The target is a DUF3077 domain-containing protein from Enterobacteriaceae, possibly just one domain of it.

Target sequence: MTRRLPPPQQEKGETDIADDVFHATITARKLEELAHVYTEAYFSDKDNGNPAMYMASAIFDYAIKVCSELKNIEEKLS

Starting minibinder sequence: SIAKAIKKIMRHLQKARKYLIEAIKMLEELEKAAESSDGSSKSAFVAATGKSLDELKEMKKIAEAMLDEVSKVYKEAEKILKKLQ

Folding the sequences together gives this model.
Amino acid sequence: MTRRLPPPQQEKGETDIADDVFHATITARKLEELAHVYTEAYFSDKDNGNPAMYMASAIFDYAIKVCSELKNIEEKLS
Amino acid sequence: SIAKAIKKIMRHLQKARKYLIEAIKMLEELEKAAESSDGSSKSAFVAATGKSLDELKEMKKIAEAMLDEVSKVYKEAEKILKKLQ
Repeated sequence: MTRRLPPPQQEKGETDIADDVFHATITARKLEELAHVYTEAYFSDKDNGNPAMYMASAIFDYAIKVCSELKNIEEKLS
Repeated sequence: SIAKAIKKIMRHLQKARKYLIEAIKMLEELEKAAESSDGSSKSAFVAATGKSLDELKEMKKIAEAMLDEVSKVYKEAEKILKKLQ
């Protein structure tokens, strides 16, 4: 248990600033990947239904998530 | 270093912006092609692309909104970086 990880984690599963930075980096990378797929999937493949709305929703969700993670980082730096 | 990590986040966000700008540019080109088409050419355009002019305009507005949102997040990261320097 303790060896995995966490701790006993660090405070019952809340992340410290290093974890927030790590998660924000991953979220931003996923957002980059989604934006890349958006430019290729919609215009190169005509046999799928309506992926545009799904991809757009995911991009907005990840943008909101990285913004939240950045605000957590900023708050912990104060 | 936290500043180094924020710079990496900003690089990912910048690349996302570049892809969205590219998508908007492609949508603008398709929109112009659809607007230049007459009636039978417009039917062939929809058959070849799977998109009507109205759909292209909506996709463009959505892509522009996505770009705006990602740009706002980039500015938040930039603000944090300035506080670290």

All structures and binding outcomes here are computed rather than measured.

## Variant 1: K79->F

With K79->F, predicted binding stays put. In the binder's third helix, K79 only grazes the target's E74, while phenylalanine rests against it. Elsewhere, the binder's A5 loses touch with target V21. An aromatic ring is an unnatural partner for a carboxylate, which may be why the closer contact earns nothing. The starting design remains the current lead.

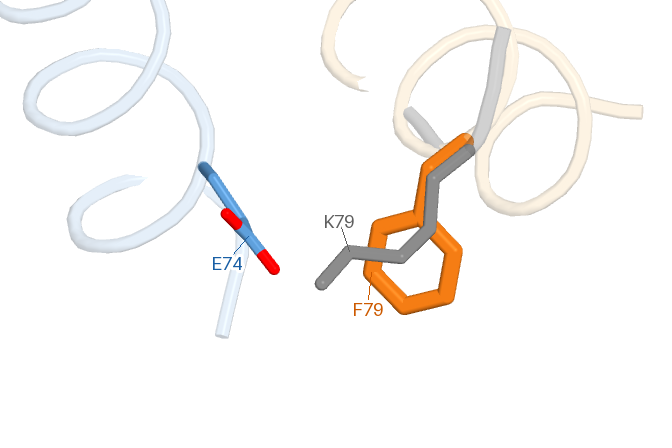
K79->F beside target E74, with the old side chain in gray, the new one in orange and target residues in blue. The close-ups each come from a single predicted structure, whose polar contacts are dashed; the discussion ignores those that don't recur across predictions.

## Variant 2: A48->S and I80->L

This variant is predicted to bind about as strongly as the current lead. Position 48, in the second helix, just brushes target K46 as either alanine or serine. In the third helix, I80 lies against target L70 and E74, and leucine trades the L70 contact for I73. Swapping one hydrophobic neighbor for another looks like an even exchange. Neither change is kept.

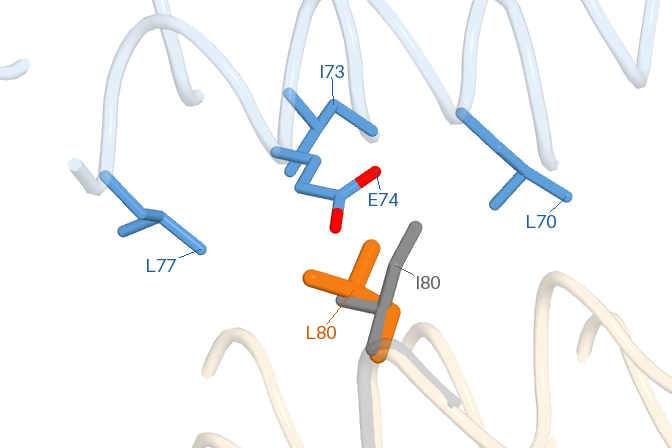
I80->L with target L70, I73, E74 and L77.

## Variant 3: L30->M

The predicted effect of L30->M on target engagement is a large improvement. L30, in the first helix, has no consistent contact with the target, but methionine reaches the target's F43. Its unbranched, flexible side chain and polarizable sulfur suit an aromatic ring, so this new contact plausibly accounts for the gain. The variant becomes the current lead.

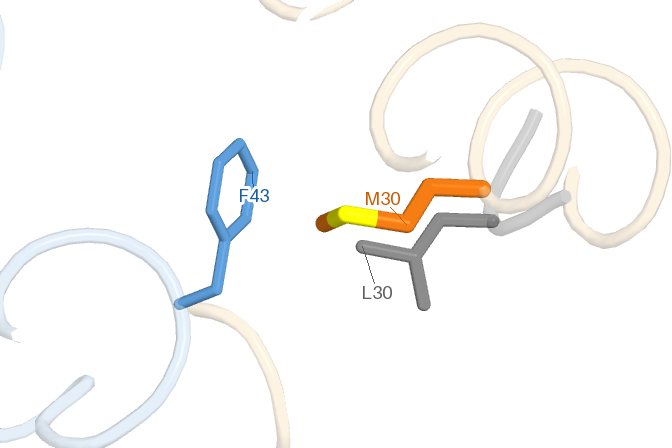
L30->M next to target F43.

## Variant 4: G50->E and M59->L

This variant is expected to bind less tightly than the current lead. Loop position 50 makes no lasting target contact as glycine or glutamate. Third-helix position 59 leans on target Y42 as methionine or leucine, and the binder's I9 loses target L70. The loop may miss glycine's flexibility, or leucine may fit the tyrosine less well, but the two effects can't be separated here. Both changes are dropped.

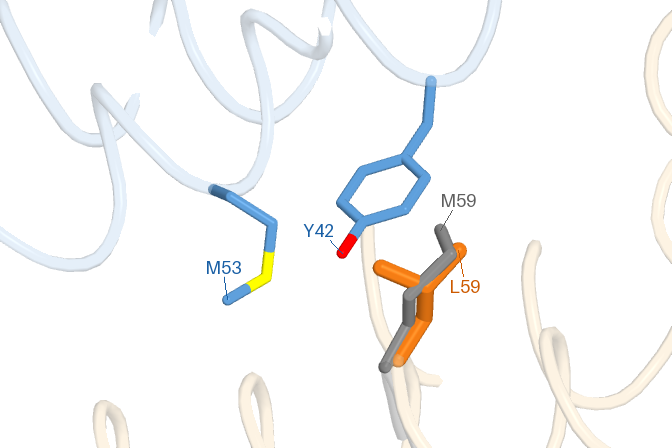
M59->L with target Y42 and M53.

## Variant 5: E69->D and L84->F

Predicted binding goes down sharply with E69->D and L84->F. In the current lead, these third-helix residues both touch the target: E69 lies along F60, and L84 meets L77. The variant has no reliable modelled complex, so its contacts can't be read. Aspartate is shorter than glutamate and less favorable in a helix, while phenylalanine needs more room than leucine. Either could be responsible, and neither is kept.

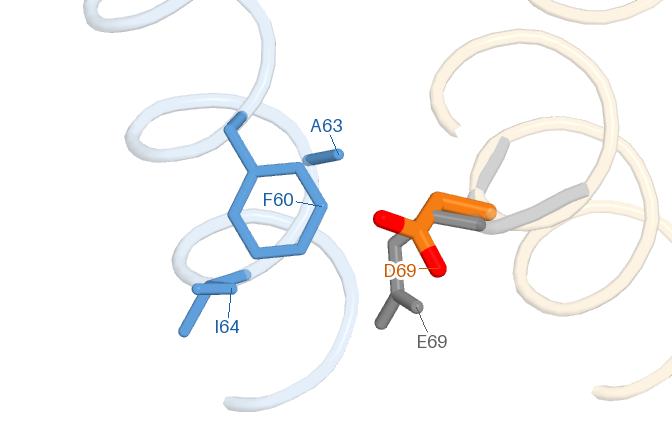
E69->D, with the variant laid onto the earlier design's pose, near target F60, A63 and I64.

## Variant 6: T49->I

The T49->I variant is predicted to bind less strongly. Neither residue at this second-helix position holds a contact with the target, so the effect seems indirect. In the first helix, A23 and L27 both lose target F43, and L27 picks up target Y42 instead. A shift around those aromatic rings could be the cost, though how isoleucine would cause it is unclear. T49 stays.

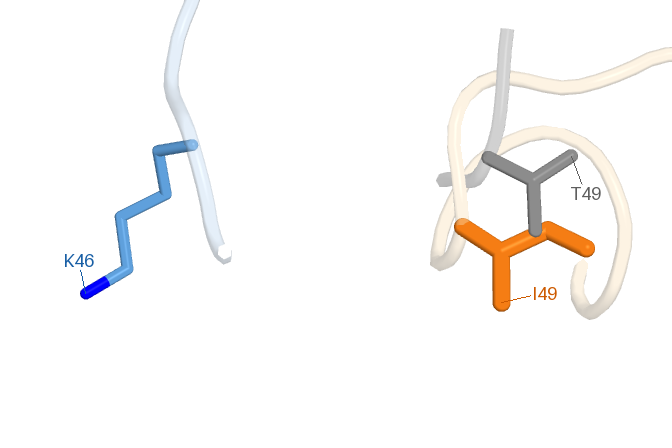
T49->I near target K46.

## Variant 7: L13->F

L13->F reduces predicted target engagement. From the first helix, L13 lightly touches target A28, L31 and V66, and phenylalanine presses against these and L70 too. Other binder residues rearrange: I9 swaps target L70 for A28, I80 gains target I73, and A16 loses target L31. The ring suits this hydrophobic patch chemically, but its bulk may displace neighbors that already fit. The current lead keeps L13.

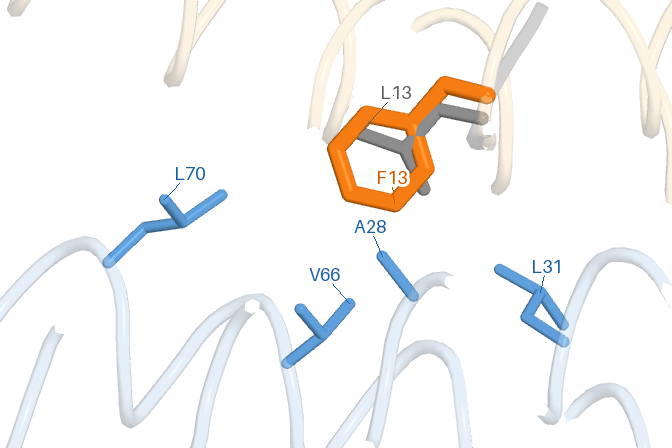
L13->F among target A28, L31, V66 and L70.

## Variant 8: M26->V

The M26->V variant is expected to bind less tightly than the current lead. M26, in the first helix, sits against target F43. Valine touches both F43 and Y42, but the binder's A23 and L27 lose their hold on F43. A short, beta-branched residue is less comfortable in a helix and may change how this stretch settles against the ring. M26 is retained.

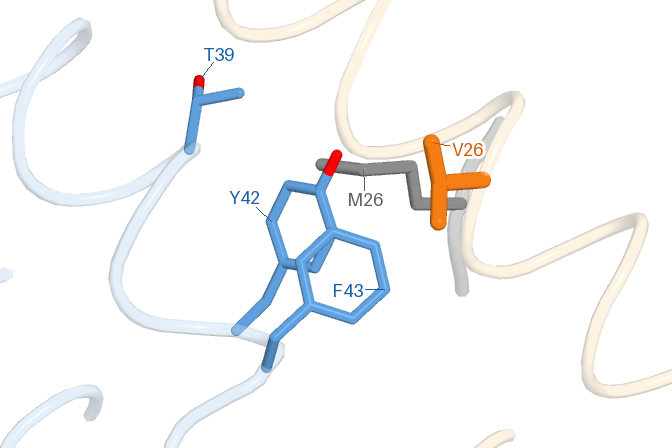
M26->V with target T39, Y42 and F43.

## Variant 9: A77->S and L84->T

With A77->S and L84->T, predicted binding goes down. Both third-helix positions keep their partners, 77 with target L70 and 84 with target L77. The binder's K83 gains contact with target E74, but K79 loses its salt bridge to that residue, and A23 loses target F43. Each change puts a hydroxyl against a leucine, a likely poor match, although neither is tested alone. Both are discarded.

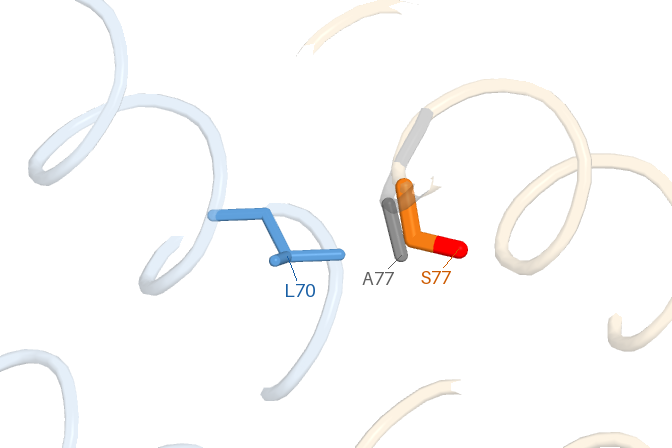
A77->S facing target L70.

## Variant 10: T49->Q and I62->M

This variant is predicted to bind about as strongly as the current lead. Where T49 makes no stable contact, glutamine skims target Y42, F43 and D45. In the third helix, methionine at 62 settles against target A56, which isoleucine only grazes. Meanwhile the binder's I9 loses target L70. The longer side chains reach further, but apparently add too little to matter, and the current lead is unchanged.

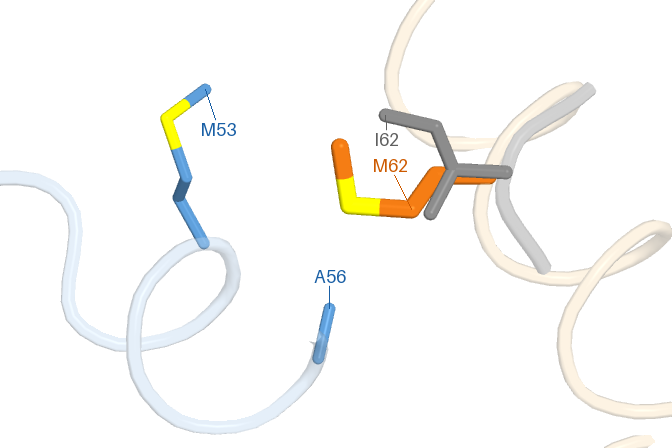
I62->M with target M53 and A56.

## Variant 11: I62->L

Predicted target engagement falls with I62->L. Locally the change looks attractive, since leucine meets target M53, A56 and F60 where isoleucine only brushes A56. Further away, however, the binder's I9 loses target L70, and A23 and L27 lose target F43. Leucine's different branching may buy local contact at the expense of the first helix's fit. I62 stays.

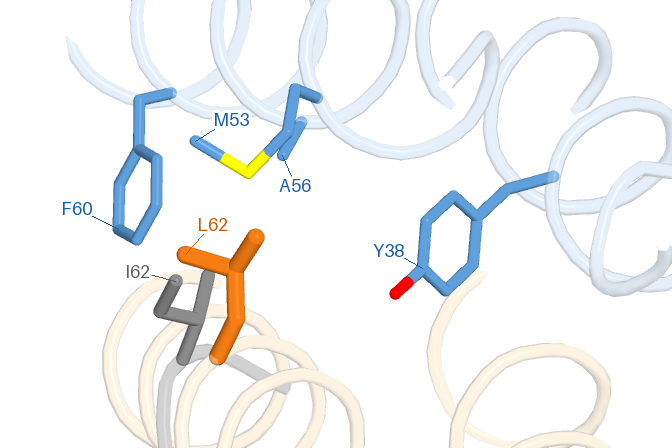
I62->L among target Y38, M53, A56 and F60.

## Variant 12: G50->Q

The G50->Q variant is expected to bind less tightly than the current lead. Neither residue has a persistent target contact, so contacts don't explain the result. Both variants that replace this loop glycine do worse, hinting that the loop needs a backbone shape that glycine adopts most easily. G50 is kept.

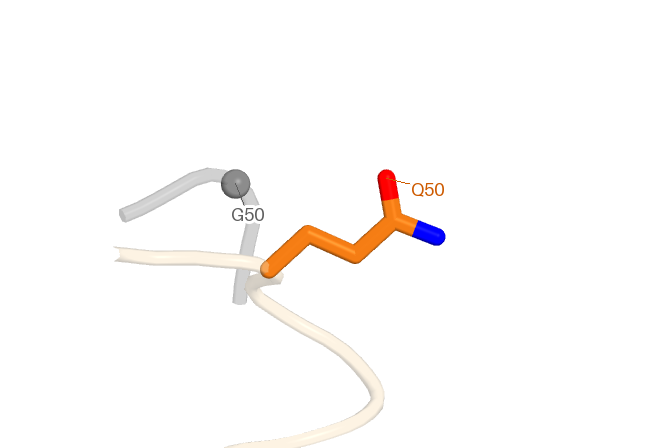
G50->Q, with no target residue close enough to be drawn.

## Variant 13: M30->K and E76->R

With M30->K and E76->R, predicted binding goes up. In the third helix, E76 sits close to the target's E74, negative charge against negative charge. Arginine forms a salt bridge with E74 and lies along target L70 and K71, though K71 shares its positive charge.

In the first helix, lysine at 30 gives up methionine's contact with target F43 and only skims Y42. The binder's A23 and L27 also lose F43, L27 gains target Y42, and I9 loses target L70. Turning repulsion into attraction is the likeliest source of the gain, but neither change is tested alone. The result also shows that a design can improve despite losing these contacts, which tempers the earlier explanations. Both changes go into the new current lead.

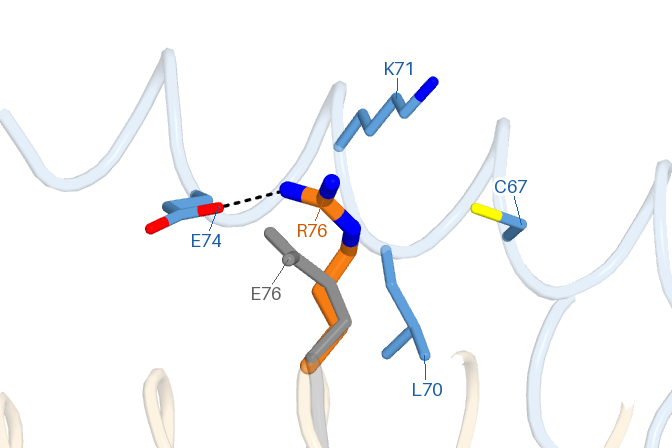
E76->R with target C67, L70, K71 and E74.

## Variant 14: M66->Y and V73->W

This variant is predicted to bind far less strongly. In the current lead's third helix, M66 nestles among target Y38, A56, I59 and F60, and V73 fits against target A63, V66 and C67. With both replaced, no trustworthy bound arrangement emerges. Large, rigid rings probably overfill these snug sites, though one alone might be enough to do the damage. Neither change is kept.

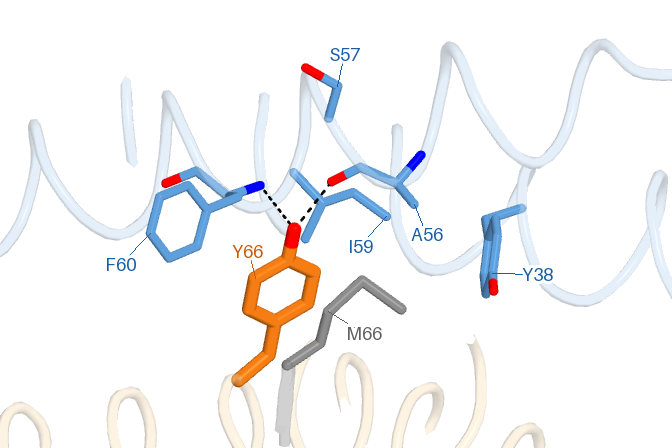
M66->Y among target Y38, A56, S57, I59 and F60.

## Variant 15: Y19->F

Y19->F leaves predicted target engagement comparable to the current lead's. Either ring at this first-helix position lies against target A35 and H36, and the backbone hydrogen bond to target T39 survives. The tyrosine hydroxyl therefore seems dispensable. With nothing gained, Y19 stays.

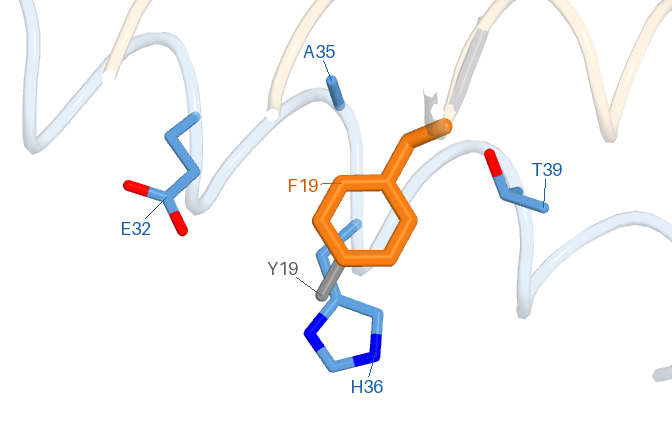
Y19->F with target E32, A35, H36 and T39.

## Variant 16: L27->I

The L27->I variant is expected to bind about as tightly as the current lead. L27, in the first helix, touches target Y42, whereas isoleucine makes no dependable contact. That contact seems to contribute little in this design. The change is not carried forward.

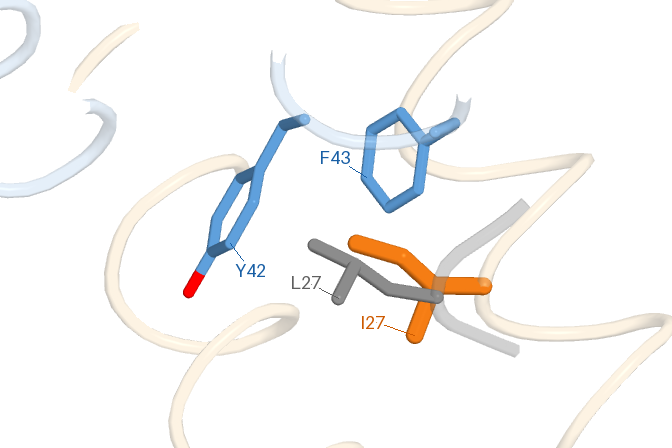
L27->I near target Y42 and F43.

## Variant 17: K60->L and I62->E

Predicted binding stays put with K60->L and I62->E. Third-helix position 60 stays clear of the target as lysine or leucine. I62 lightly touches target A56 and F60, while glutamate rests against A56. That a charge is tolerated here suggests position 62 sits at the interface's edge, although the paired change could mask a cost. Neither is adopted.

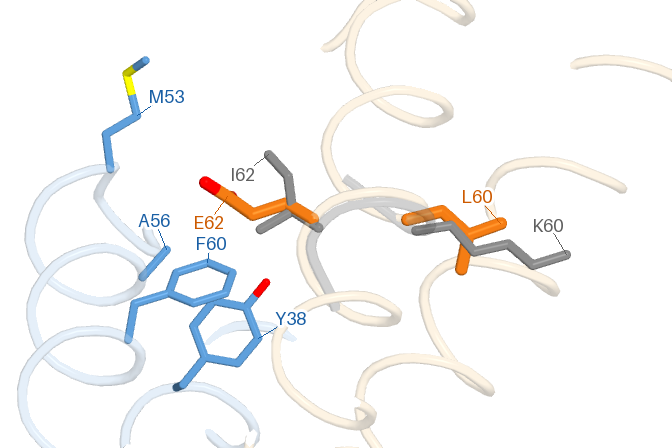
I62->E and K60->L, with target Y38, M53, A56 and F60.

## The final design

The best design overall is variant 13, which differs from the start by L30->K and E76->R. It is predicted to bind far better than the starting design, with a confidently modelled interface.

Final sequence: SIAKAIKKIMRHLQKARKYLIEAIKMLEEKEKAAESSDGSSKSAFVAATGKSLDELKEMKKIAEAMLDEVSKVYKRAEKILKKLQ

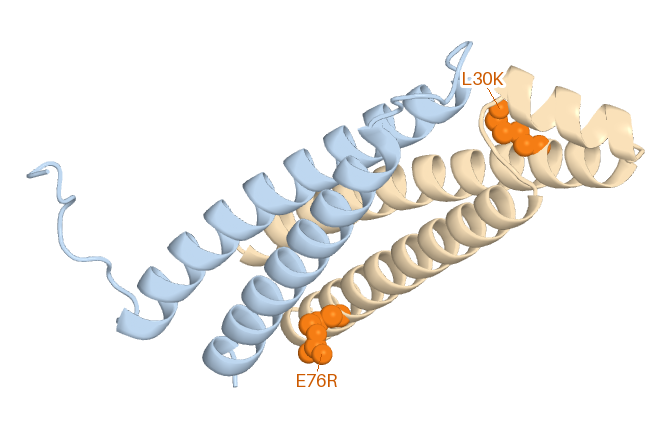
The whole final complex, with the target in pale blue, the binder in pale orange and the side chains that differ from the start as orange spheres.

## What this target wants

The predictions favor a largely hydrophobic face built from the binder's first and third helices. On the first, I9 covers target A24 and T25, A16 meets target L31, and H12 hydrogen-bonds to target E32. Position 19 takes either tyrosine or phenylalanine against target A35 and H36. Methionine is preferred to valine at 26, against target F43. At 30, methionine as a single change does far better than leucine, while lysine succeeds alongside R76; whether M30 with R76 would be better still is untested.

On the third helix, the predictions favor keeping flexible M66 among target Y38, A56, I59 and F60, and compact V73 against target A63, V66 and C67. Nonpolar A77 and L84 suit target L70 and L77. Around target E74, the favored design offers positive charge, with salt bridges from R76, K79 and K83, although phenylalanine at 79 does as well in the starting design.

The models argue against extra bulk at 13, leucine at 62, isoleucine at 49 and replacing the loop's G50. They also disfavor three pairs whose members are never separated: large aromatics at 66 and 73, D69 with F84, and hydroxyl side chains at 77 and 84. More contact at one position is no guarantee of stronger predicted binding, and the safer bet is a side chain that matches the size and charge of its site.